# Antibody Fv variants against an ArsR-type helix-turn-helix protein

The target is an HTH arsR-type domain-containing protein from Bacilli, possibly a single domain of it: MKNEICEISCVHEDKVLLGKEKLQTEDISSLKSVFKILADENRLKIIYALSYEDELCVCDIAATIEATVATTSHHLLSLKKNGIVVSRKVGKLVYYSIKNDKFVQLLNSKLYLEDEVLV

The starting Fv is: VH: EVQLVQSGAEVKKPGESLKISCKGSGYRSNKYAIGWVRQMPGKGLEWMGMIYSKDSELYYSEKFKVQVTISADKSISTAYLQWSSLKASDTAMYYCARTEGGPGNGFFYWGQGTLVTVSS VL: DIVMTQTPLSLSVTPGQPASISCRSSQSLLFYDGENYLHWYLQKPGQSPQLLIYEGSDRASGVPDRFSGSGSGTDFTLKISRVEAEDVGVYYCMQSFESPYTFGQGTKVEIK

Structure prediction before any mutation:
């Protein structure tokens, strides 16, 4: 019935319990979803463009990433649905911006670090 | 989480001024609008106007534009609705509500409402 | 102003049966960005309104999947696949296509 449990003398129960507790406070699934949606060249280009400007209209984004308005709108709606960007309608234009300014700061930090390490 | 907590119920007389508040907490973004919605007793919802948090740009329903003032104090995440001279017809429930993003978005979060009663 | 017309204004539903609410706008709510600027709210008895569906068809967080929105342009529908006791209240559509934002008259849903 009871099988011999693997006797791993290197398992440190206090460290493991702390790690399990910290993982319970993290929303790993949501973080995975964010990285999954960002793993697209056009969506990354959009995010870069929005990180340098407070907001951009759809036409300016499309011109910047050299894509059609239709393709650009498709990506922007996907980013919005996943909570990465927000929109506002101003007359005949729709402007997009990154939802959370702390996300912009984190993204810029990580990208500069990757440039230093990978280049 | 985002929460909107409104000031308490008010009982007023015609001609008095009033300023009610809507305090937000749990915000993860500074890109939102706060709208005010009136519901007269036994009636439907009426959009009164809103204020965009980023630039404090104001939008009013023409019906309410001269009757109320919408404002905000960003330092304490609070929006306000105020009357300079109340009328009995101002008796209603008043809700504040918050969008995700600016104008054009739906109201994702709602306050509990502030009942204003104006009678002599 | 954009006029929002809901039908029916009152609906009495047997528990477990579907319900459908129509909302018609006096002009198209579909913009060039591909979005319909139309939202659905539920106000349960004695409570604040709550968002159910935004932008025509997107379900708000925490809203059960028995609620769905469809339609485009001027004609929109909210469907409840199986009405439950907690779904009682008044349902409103609202347009945010242009200022002033306007609500439909409301549809009262009751259990019979």
């Amino acid at each position: 019935m009871k099988n011999e449990i693997c006797e791993i003398s290197c398992v440190h129960e206090d460290k493991v319990l702390l790690g399990k507790e910290k993982l319970q406070t993290e929303d790993i699934s949501s973080l995975k979803s964010v990285f999954k949606i960002l793993a697209d060249e056009n969506r990354l280009k959009i995010i870069y463009a929005l990180s340098y400007e407070d907001e951009l209209c759809v036409c300016d984004i499309a011109a910047t990433i050299e894509a059609t308005v239709a393709t650009t709108s498709h990506h922007l709606l996907s980013l919005k649905k996943n909570g990465i960007v927000v929109s506002r309608k101003v007359g005949k234009l729709v402007y997009y911006s990154i939802k959370n300014d702390k996300f912009v700061q984190l993204l810029n930090s990580k990208l500069y670090l990757e440039d230093e390490v990978l280049v | 989480e985002v929460q909107l907590v409104q000031s308490g119920a008010e009982v007023k007389k015609p001609g008095e001024s009033l300023k009610i508040s809507c305090k937000g907490s749990g915000y993860r973004s500074n890109k939102y609008a706060i709208g005010w919605v009136r519901q007269m007793p036994g009636k439907g919802l009426e959009w009164m106007g809103m204020i965009y948090s980023k630039d404090s740009e104001l939008y009013y329903s023409e019906k309410f534009k001269v009757q109320v003032t919408i404002s905000a104090d960003k330092s304490i995440s609070t929006a306000y609705l105020q009357w300079s001279s109340l009328k009995a017809s101002d008796t209603a429930m008043y809700y504040c509500a918050r969008t995700e993003g600016g104008p054009g978005n739906g109201f994702f979060y709602w306050g509990q409402g502030t009942l204003v009663t104006v009678s002599s | 102003d954009i006029v929002m017309t809901q039908t029916p204004l009152s609906l009495s539903v047997t528990p477990g049966q579907p319900a459908s609410i129509s909302c018609r706008s006096s002009q198209s709510l579909l913009f060039y960005d591909g979005e319909n600027y139309l939202h659905w709210y539920l106000q349960k008895p004695g409570q604040s309104p709550q968002l159910l569906i935004y932008e025509g068809s997107d379900r708000a967080s925490g809203v059960p999947d028995r609620f769905s929105g469809s339609g485009s342009g001027t004609d929109f529908t909210l469907k409840i696949s199986r009405v439950e006791a907690e779904d009682v209240g008044v349902y409103y559509c609202m347009q945010s296509f242009e200022s002033p934002y306007t609500f439909g008259q409301g549809t009262k849903v009751e259990i019979k």

Heavy-chain residues carry the prefix H:, light-chain residues carry L:, and target residues have no prefix. Numbering is sequential along each chain and follows no antibody scheme. All structures are models, and every effect on binding is a computed judgment of the predicted interface, not a measurement.

The site centers on a target hairpin, whose strands run from V85 to V90 and from L93 to S97. In the starting model, CDR-H3 makes backbone hydrogen bonds to S87 and K89, while CDR-L1 covers K89 and V94 and reaches L77 on a neighboring helix. CDR-L2 meets K80 and K81, and CDR-H2 reaches R88 and the acidic loop containing D54.

## CDR-L1 and the helix beside the hairpin

The first step is L:E35I in CDR-L1, and predicted binding is stronger. Both the glutamate and the isoleucine rest against L77, so the partner stays the same. A branched hydrocarbon probably suits that leucine better than a carboxylate, which is costly to shield from water. This variant becomes the parent sequence, meaning the best design so far, on which the next step is built and against which it is judged.

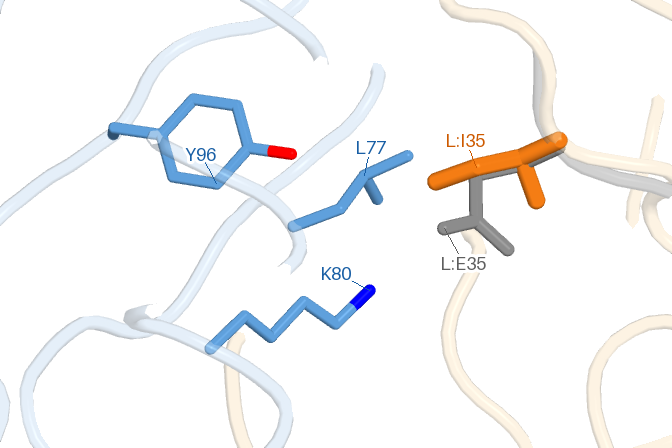
L:E35I beside L77, K80 and Y96, with the old side chain in gray, the new one in orange and target residues in blue. Each close-up shows one of several predicted models, with close polar atoms joined by dashes; the text follows the consensus of the predictions, so the two can differ.

## The heavy-chain loops along the strand edge

Next is H:G102N in CDR-H3, which is predicted to bind far worse. The glycine pairs its backbone with that of S87, whereas the variant cannot be placed reliably on the target. With no trustworthy new contacts to inspect, one can only guess that the loop, as it stands, has trouble accommodating the side chain. The edit is dropped.

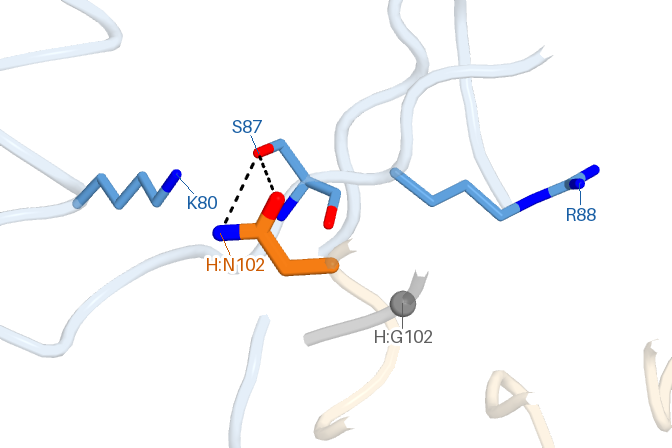
H:G102N with target residues K80, S87 and R88.

Combining H:G101I with H:G102N also gives a much poorer predicted binder. In the parent sequence H:G101 only grazes V86 and S87, and the variant again has no dependable binding geometry. A hydrophobic neighbor at position 101 does not rescue the asparagine, and the parent sequence stays.

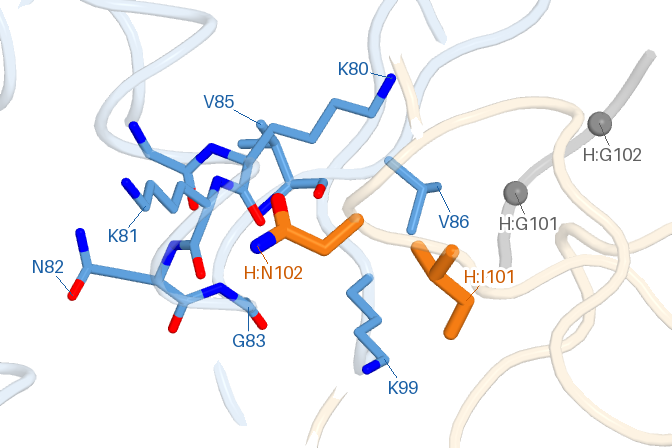
H:G101I and H:G102N laid onto the parent sequence's pose, near K80, V85, V86 and K99.

The next step joins H:D55E in CDR-H2 with H:G102N and H:P103T. Predicted binding is improved, and all three edits carry forward. In a shifted pose, H:N102 keeps the backbone pairing with S87, adds a side-chain hydrogen bond to the S87 backbone, and lies against K80 and V86. Where H:D55 hardly reaches R88, H:E55 forms a salt bridge with it and touches V90, though it also sits near the target's own E55.

H:T103 has no lasting partner, giving up the proline's contact with R88 and backbone bond to K89. In CDR-H1, H:S29 leaves K99, and H:K31 moves from V86 and S97 to a salt bridge with D54 and contact with E55 and R88. Removing the rigid proline may let the loop seat the asparagine, but this step isolates none of the edits.

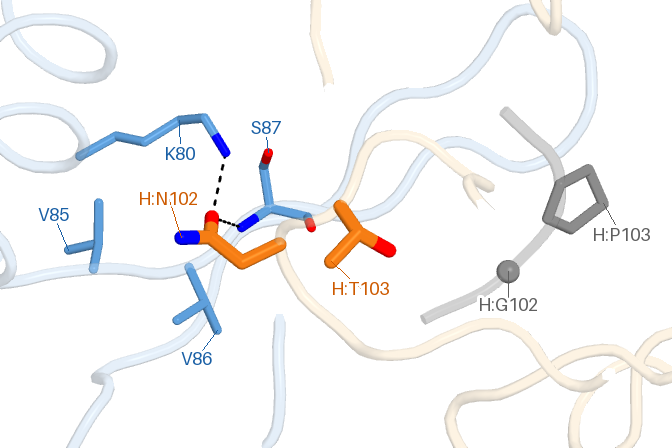
H:G102N and H:P103T near K80, V85, V86 and S87, with the old binder laid onto the new pose.

With the reversion H:E55D plus L:F97V in CDR-L3, predicted binding is essentially unchanged. In this pose aspartate also reaches R88 and V90, so either acid appears to serve. L:V97 retains the hydrogen bond to K89, which comes from the backbone and needs no aromatic ring. L:Y32 also picks up V58, but neither edit is kept.

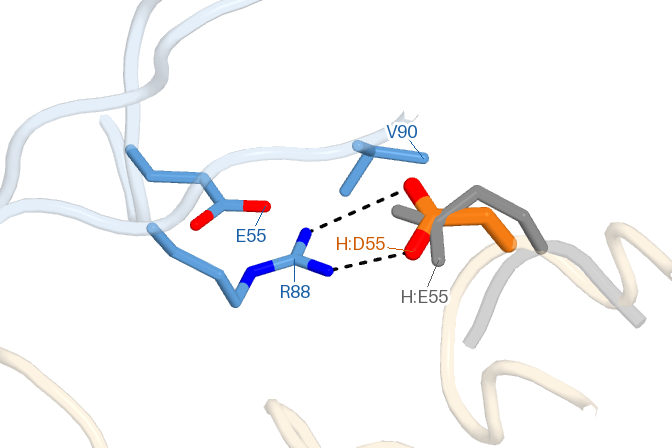
H:E55D beside the target's E55, R88 and V90.

H:N102G together with L:D58N in CDR-L2 is expected to hurt. Glycine preserves the backbone pairing with S87 but loses the side-chain hydrogen bond and the contacts with K80 and V86. The pose shifts, and H:K31 swings from D54 back toward V86, S97 and I98. Light-chain position 58 has no steady partner before or after, so losing the asparagine is the likelier cause. The parent sequence stands.

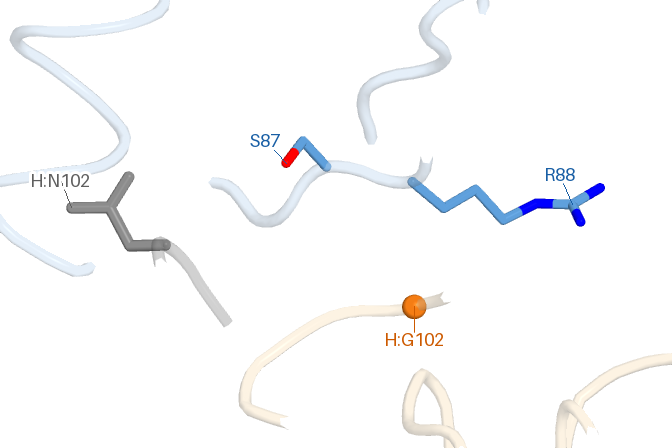
H:N102G near S87 and R88, with the old binder laid onto the new pose.

## The acidic loop and the surface around R88

This step combines H:K31W, H:K54R and L:F31D, and predicted binding is far weaker. In the parent sequence, H:K31 pairs with D54, H:K54 pairs with D54 and E55, and L:F31 lies across K89, K92 and V94.

The variant docks differently. H:W31 settles among V34, I37, I84 and F103, H:R54 pairs with D101, and L:D31 pairs with K81. Each new contact looks chemically reasonable, yet together they apparently fail to replace the original arrangement. The loss cannot be assigned to one edit, and all are discarded.

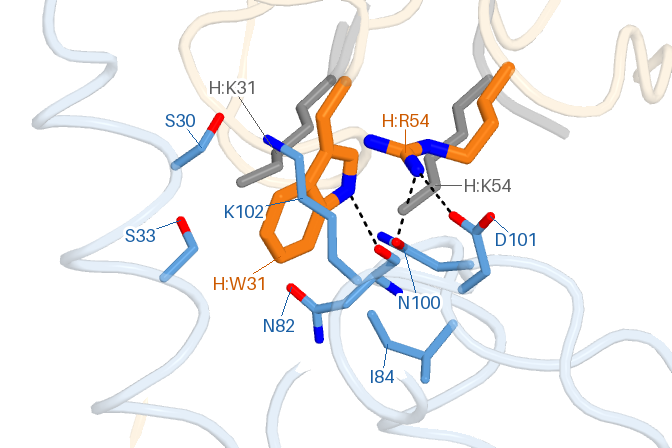
H:K31W and H:K54R near S30, S33, N82, I84, N100 and D101, with the old binder laid onto the new pose.

Pairing H:Y52F in CDR-H2 with H:G101I produces a better predicted binder, which becomes the parent sequence. H:F52 stays against V90 but lacks the tyrosine's hydrogen bond to the K89 backbone. H:I101 leans on V86 and R88, where glycine only skims S87. Elsewhere, L:Y32 gains contact with V94, and H:N102 fits less closely against K80.

Covering the valine and the hydrocarbon stem of the arginine is a plausible source of the gain, although H:Y52F may contribute too. The earlier variant with H:I101 still had H:P103, so the surrounding loop probably matters.

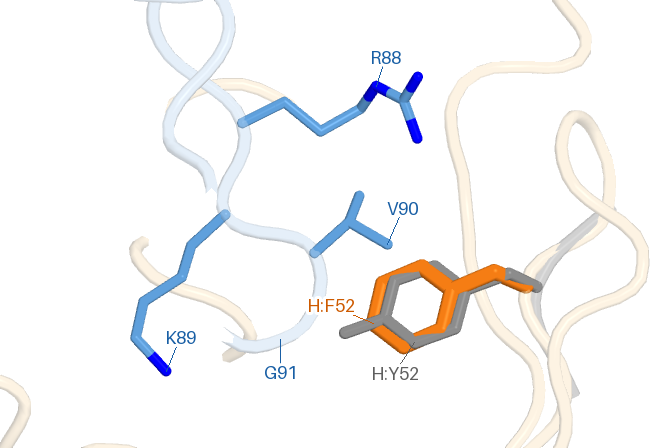
H:Y52F alongside R88, K89, V90 and G91.

## The hairpin tip and V94

H:Y59P, in CDR-H2, leaves predicted binding about the same. The tyrosine only brushes V90 and G91, and the proline makes no persistent contact. There seems to be little to lose at this edge of the interface, and the edit is not adopted.

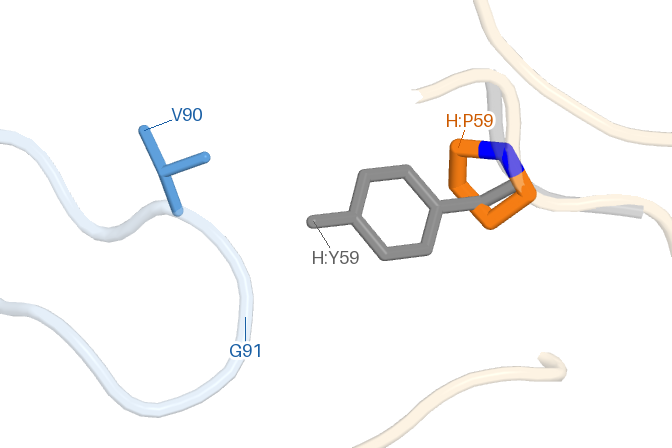
H:Y59P next to V90 and G91.

After L:Y32G in CDR-L1, the Fv is predicted to bind about as well as the parent sequence. The tyrosine touches V58 and V94 and hydrogen-bonds to the backbones of K92 and V94. Glycine has only a glancing contact with S73, and the bond from the L:S96 backbone to K89 disappears too. The contacts do not explain why so much can go at no clear cost. L:Y32 stays.

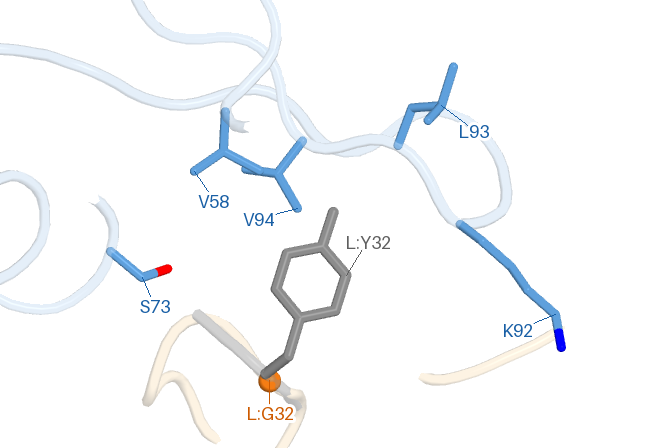
L:Y32G with V58, S73, K92, L93 and V94.

H:Y59N comes next, along with L:D33V in CDR-L1, and predicted binding is sharply reduced. H:N59 has no steady partner, where the tyrosine has only marginal ones. L:D33 sits against V94, but L:V33 meets the target's H74 instead, while L:Y32 reaches V69 and L:F31 loses K89 and K92.

This suggests that CDR-L1 is drawn away from the hairpin. Since heavy-chain position 59 tolerates proline, L:D33V is the stronger suspect, though it is not tested alone. Neither edit carries forward.

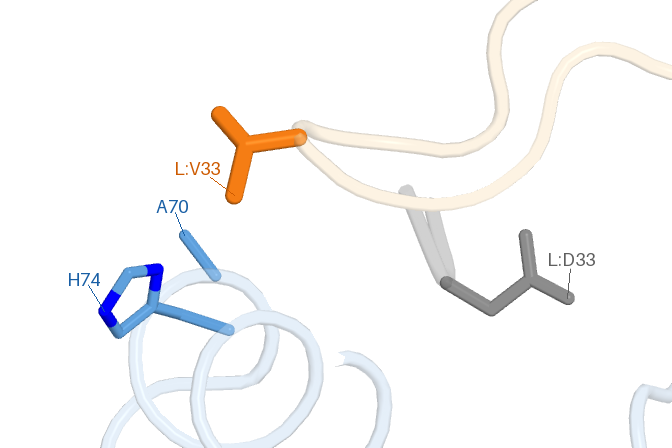
L:D33V near the target's A70 and H74, with the old binder laid onto the new pose.

## The strand from V86 to V90

The single edit H:N102L makes a far poorer predicted binder and is dropped. The asparagine hydrogen-bonds to K80, touches V86, and holds the S87 backbone through both its main chain and its side chain. Leucine loses all of this and ends up against K99, while H:N105 comes to rest on K89. The two side chains are broadly similar in shape, so the polar amide is probably what this spot favors.

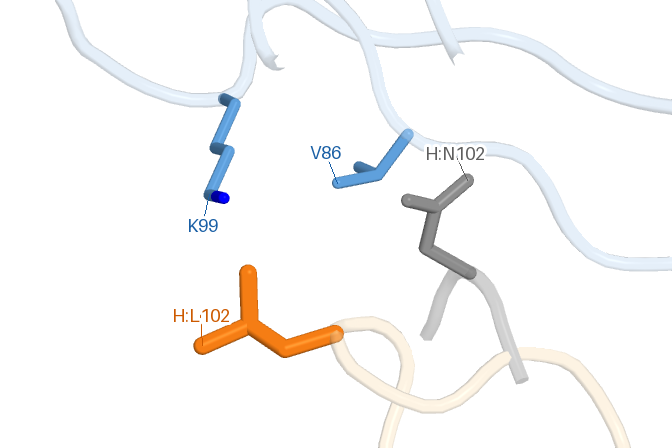
H:N102L with V86 and K99, the old binder laid onto the new pose.

Together, H:K31S, H:I101P and L:Y37N are expected to hurt a great deal. H:S31 loses the salt bridge to D54 and scarcely reaches R88. H:P101 only skims V86 and S87, where isoleucine fits against V86 and R88. In CDR-L1, L:N37 keeps little of the tyrosine's contact with K89. Every edit thins the interface, and proline may also constrain CDR-H3, so their shares cannot be separated. The parent sequence is retained.

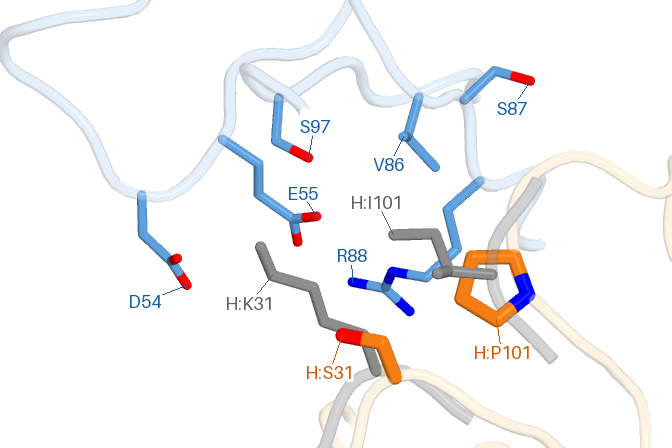
H:K31S and H:I101P with the target's D54, E55, V86, S87, R88 and S97.

With H:N102P and L:G34S, predicted binding is much weaker, and neither edit is kept. In the parent sequence H:N102 engages K80, V86 and S87, while L:G34 in CDR-L1 just grazes L77. The variant has no reliable placement, so its contacts offer no explanation. Proline lacks both a backbone NH and a side-chain amide, which could disrupt pairing with S87, but the serine may also matter.

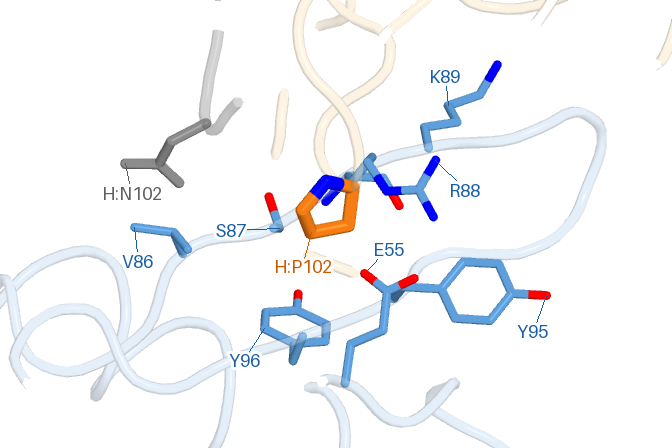
H:N102P laid onto the parent sequence's pose, near V86, S87, R88 and K89.

H:E55I, in CDR-H2, is predicted to bind far worse and is rejected. Isoleucine touches V90 and Y95 and removes the like-charge approach to the target's E55, but it gives up the salt bridge with R88. Because aspartate keeps that bridge and is tolerated, the negative charge is probably what counts. L:Y32 also loses its hydrogen bonds to the target backbone, though the L:Y32G result suggests that those matter less.

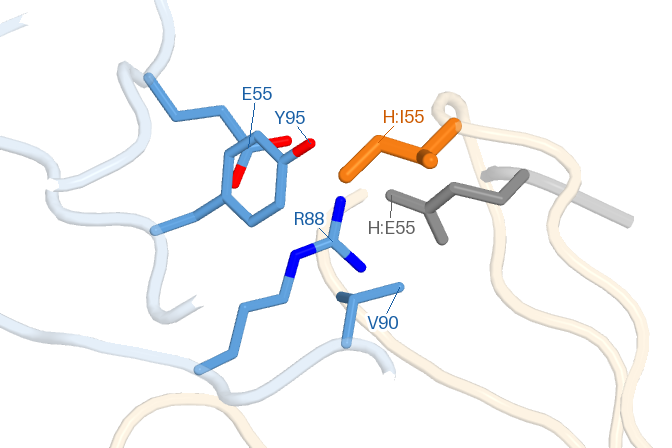
H:E55I beside the target's E55, R88, V90 and Y95.

## The whole interface

The best design in the series carries L:E35I, H:Y52F, H:D55E, H:G101I, H:G102N and H:P103T. It is predicted to bind far better than the starting Fv, and its interface is modelled with confidence.

Its sequence is: VH: EVQLVQSGAEVKKPGESLKISCKGSGYRSNKYAIGWVRQMPGKGLEWMGMIFSKESELYYSEKFKVQVTISADKSISTAYLQWSSLKASDTAMYYCARTEINTGNGFFYWGQGTLVTVSS VL: DIVMTQTPLSLSVTPGQPASISCRSSQSLLFYDGINYLHWYLQKPGQSPQLLIYEGSDRASGVPDRFSGSGSGTDFTLKISRVEAEDVGVYYCMQSFESPYTFGQGTKVEIK

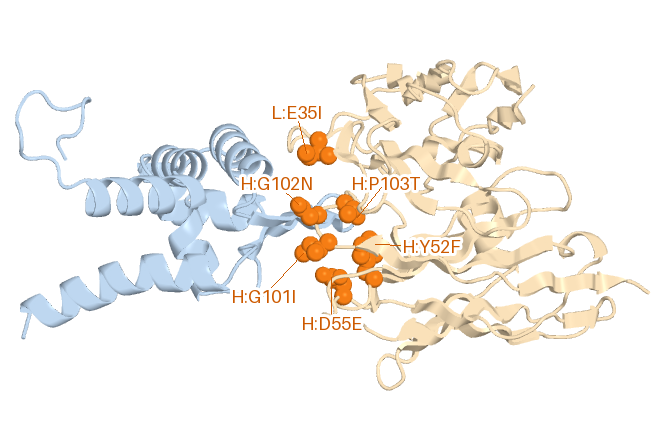
The whole final complex, with the target in pale blue, the binder in pale orange and side chains that differ from the start as orange spheres.

The predictions favor a CDR-H3 that pairs with the strand edge at S87, with asparagine at H:102 to hydrogen-bond to that backbone and to K80. This preference depends on context, as it appears only once H:P103T and H:D55E accompany the asparagine. Around it, they favor nonpolar side chains: isoleucine at L:35 against L77 and, as a pair, H:I101 on V86 and R88 with H:F52 on V90.

For charge, the predictions favor an acid at H:55 facing R88. They also support keeping H:K31 and H:K54 toward the acidic loop, and L:F31, L:D33 and L:Y37 over K89 and V94, although that evidence comes only from combined edits. H:59, L:32 and L:97 tolerate the replacements tried.

The changes to avoid are leucine or, probably, proline at H:102, a hydrophobic replacement for the acid at H:55, and combinations that pull CDR-L1 off the hairpin or strip several side-chain contacts at once.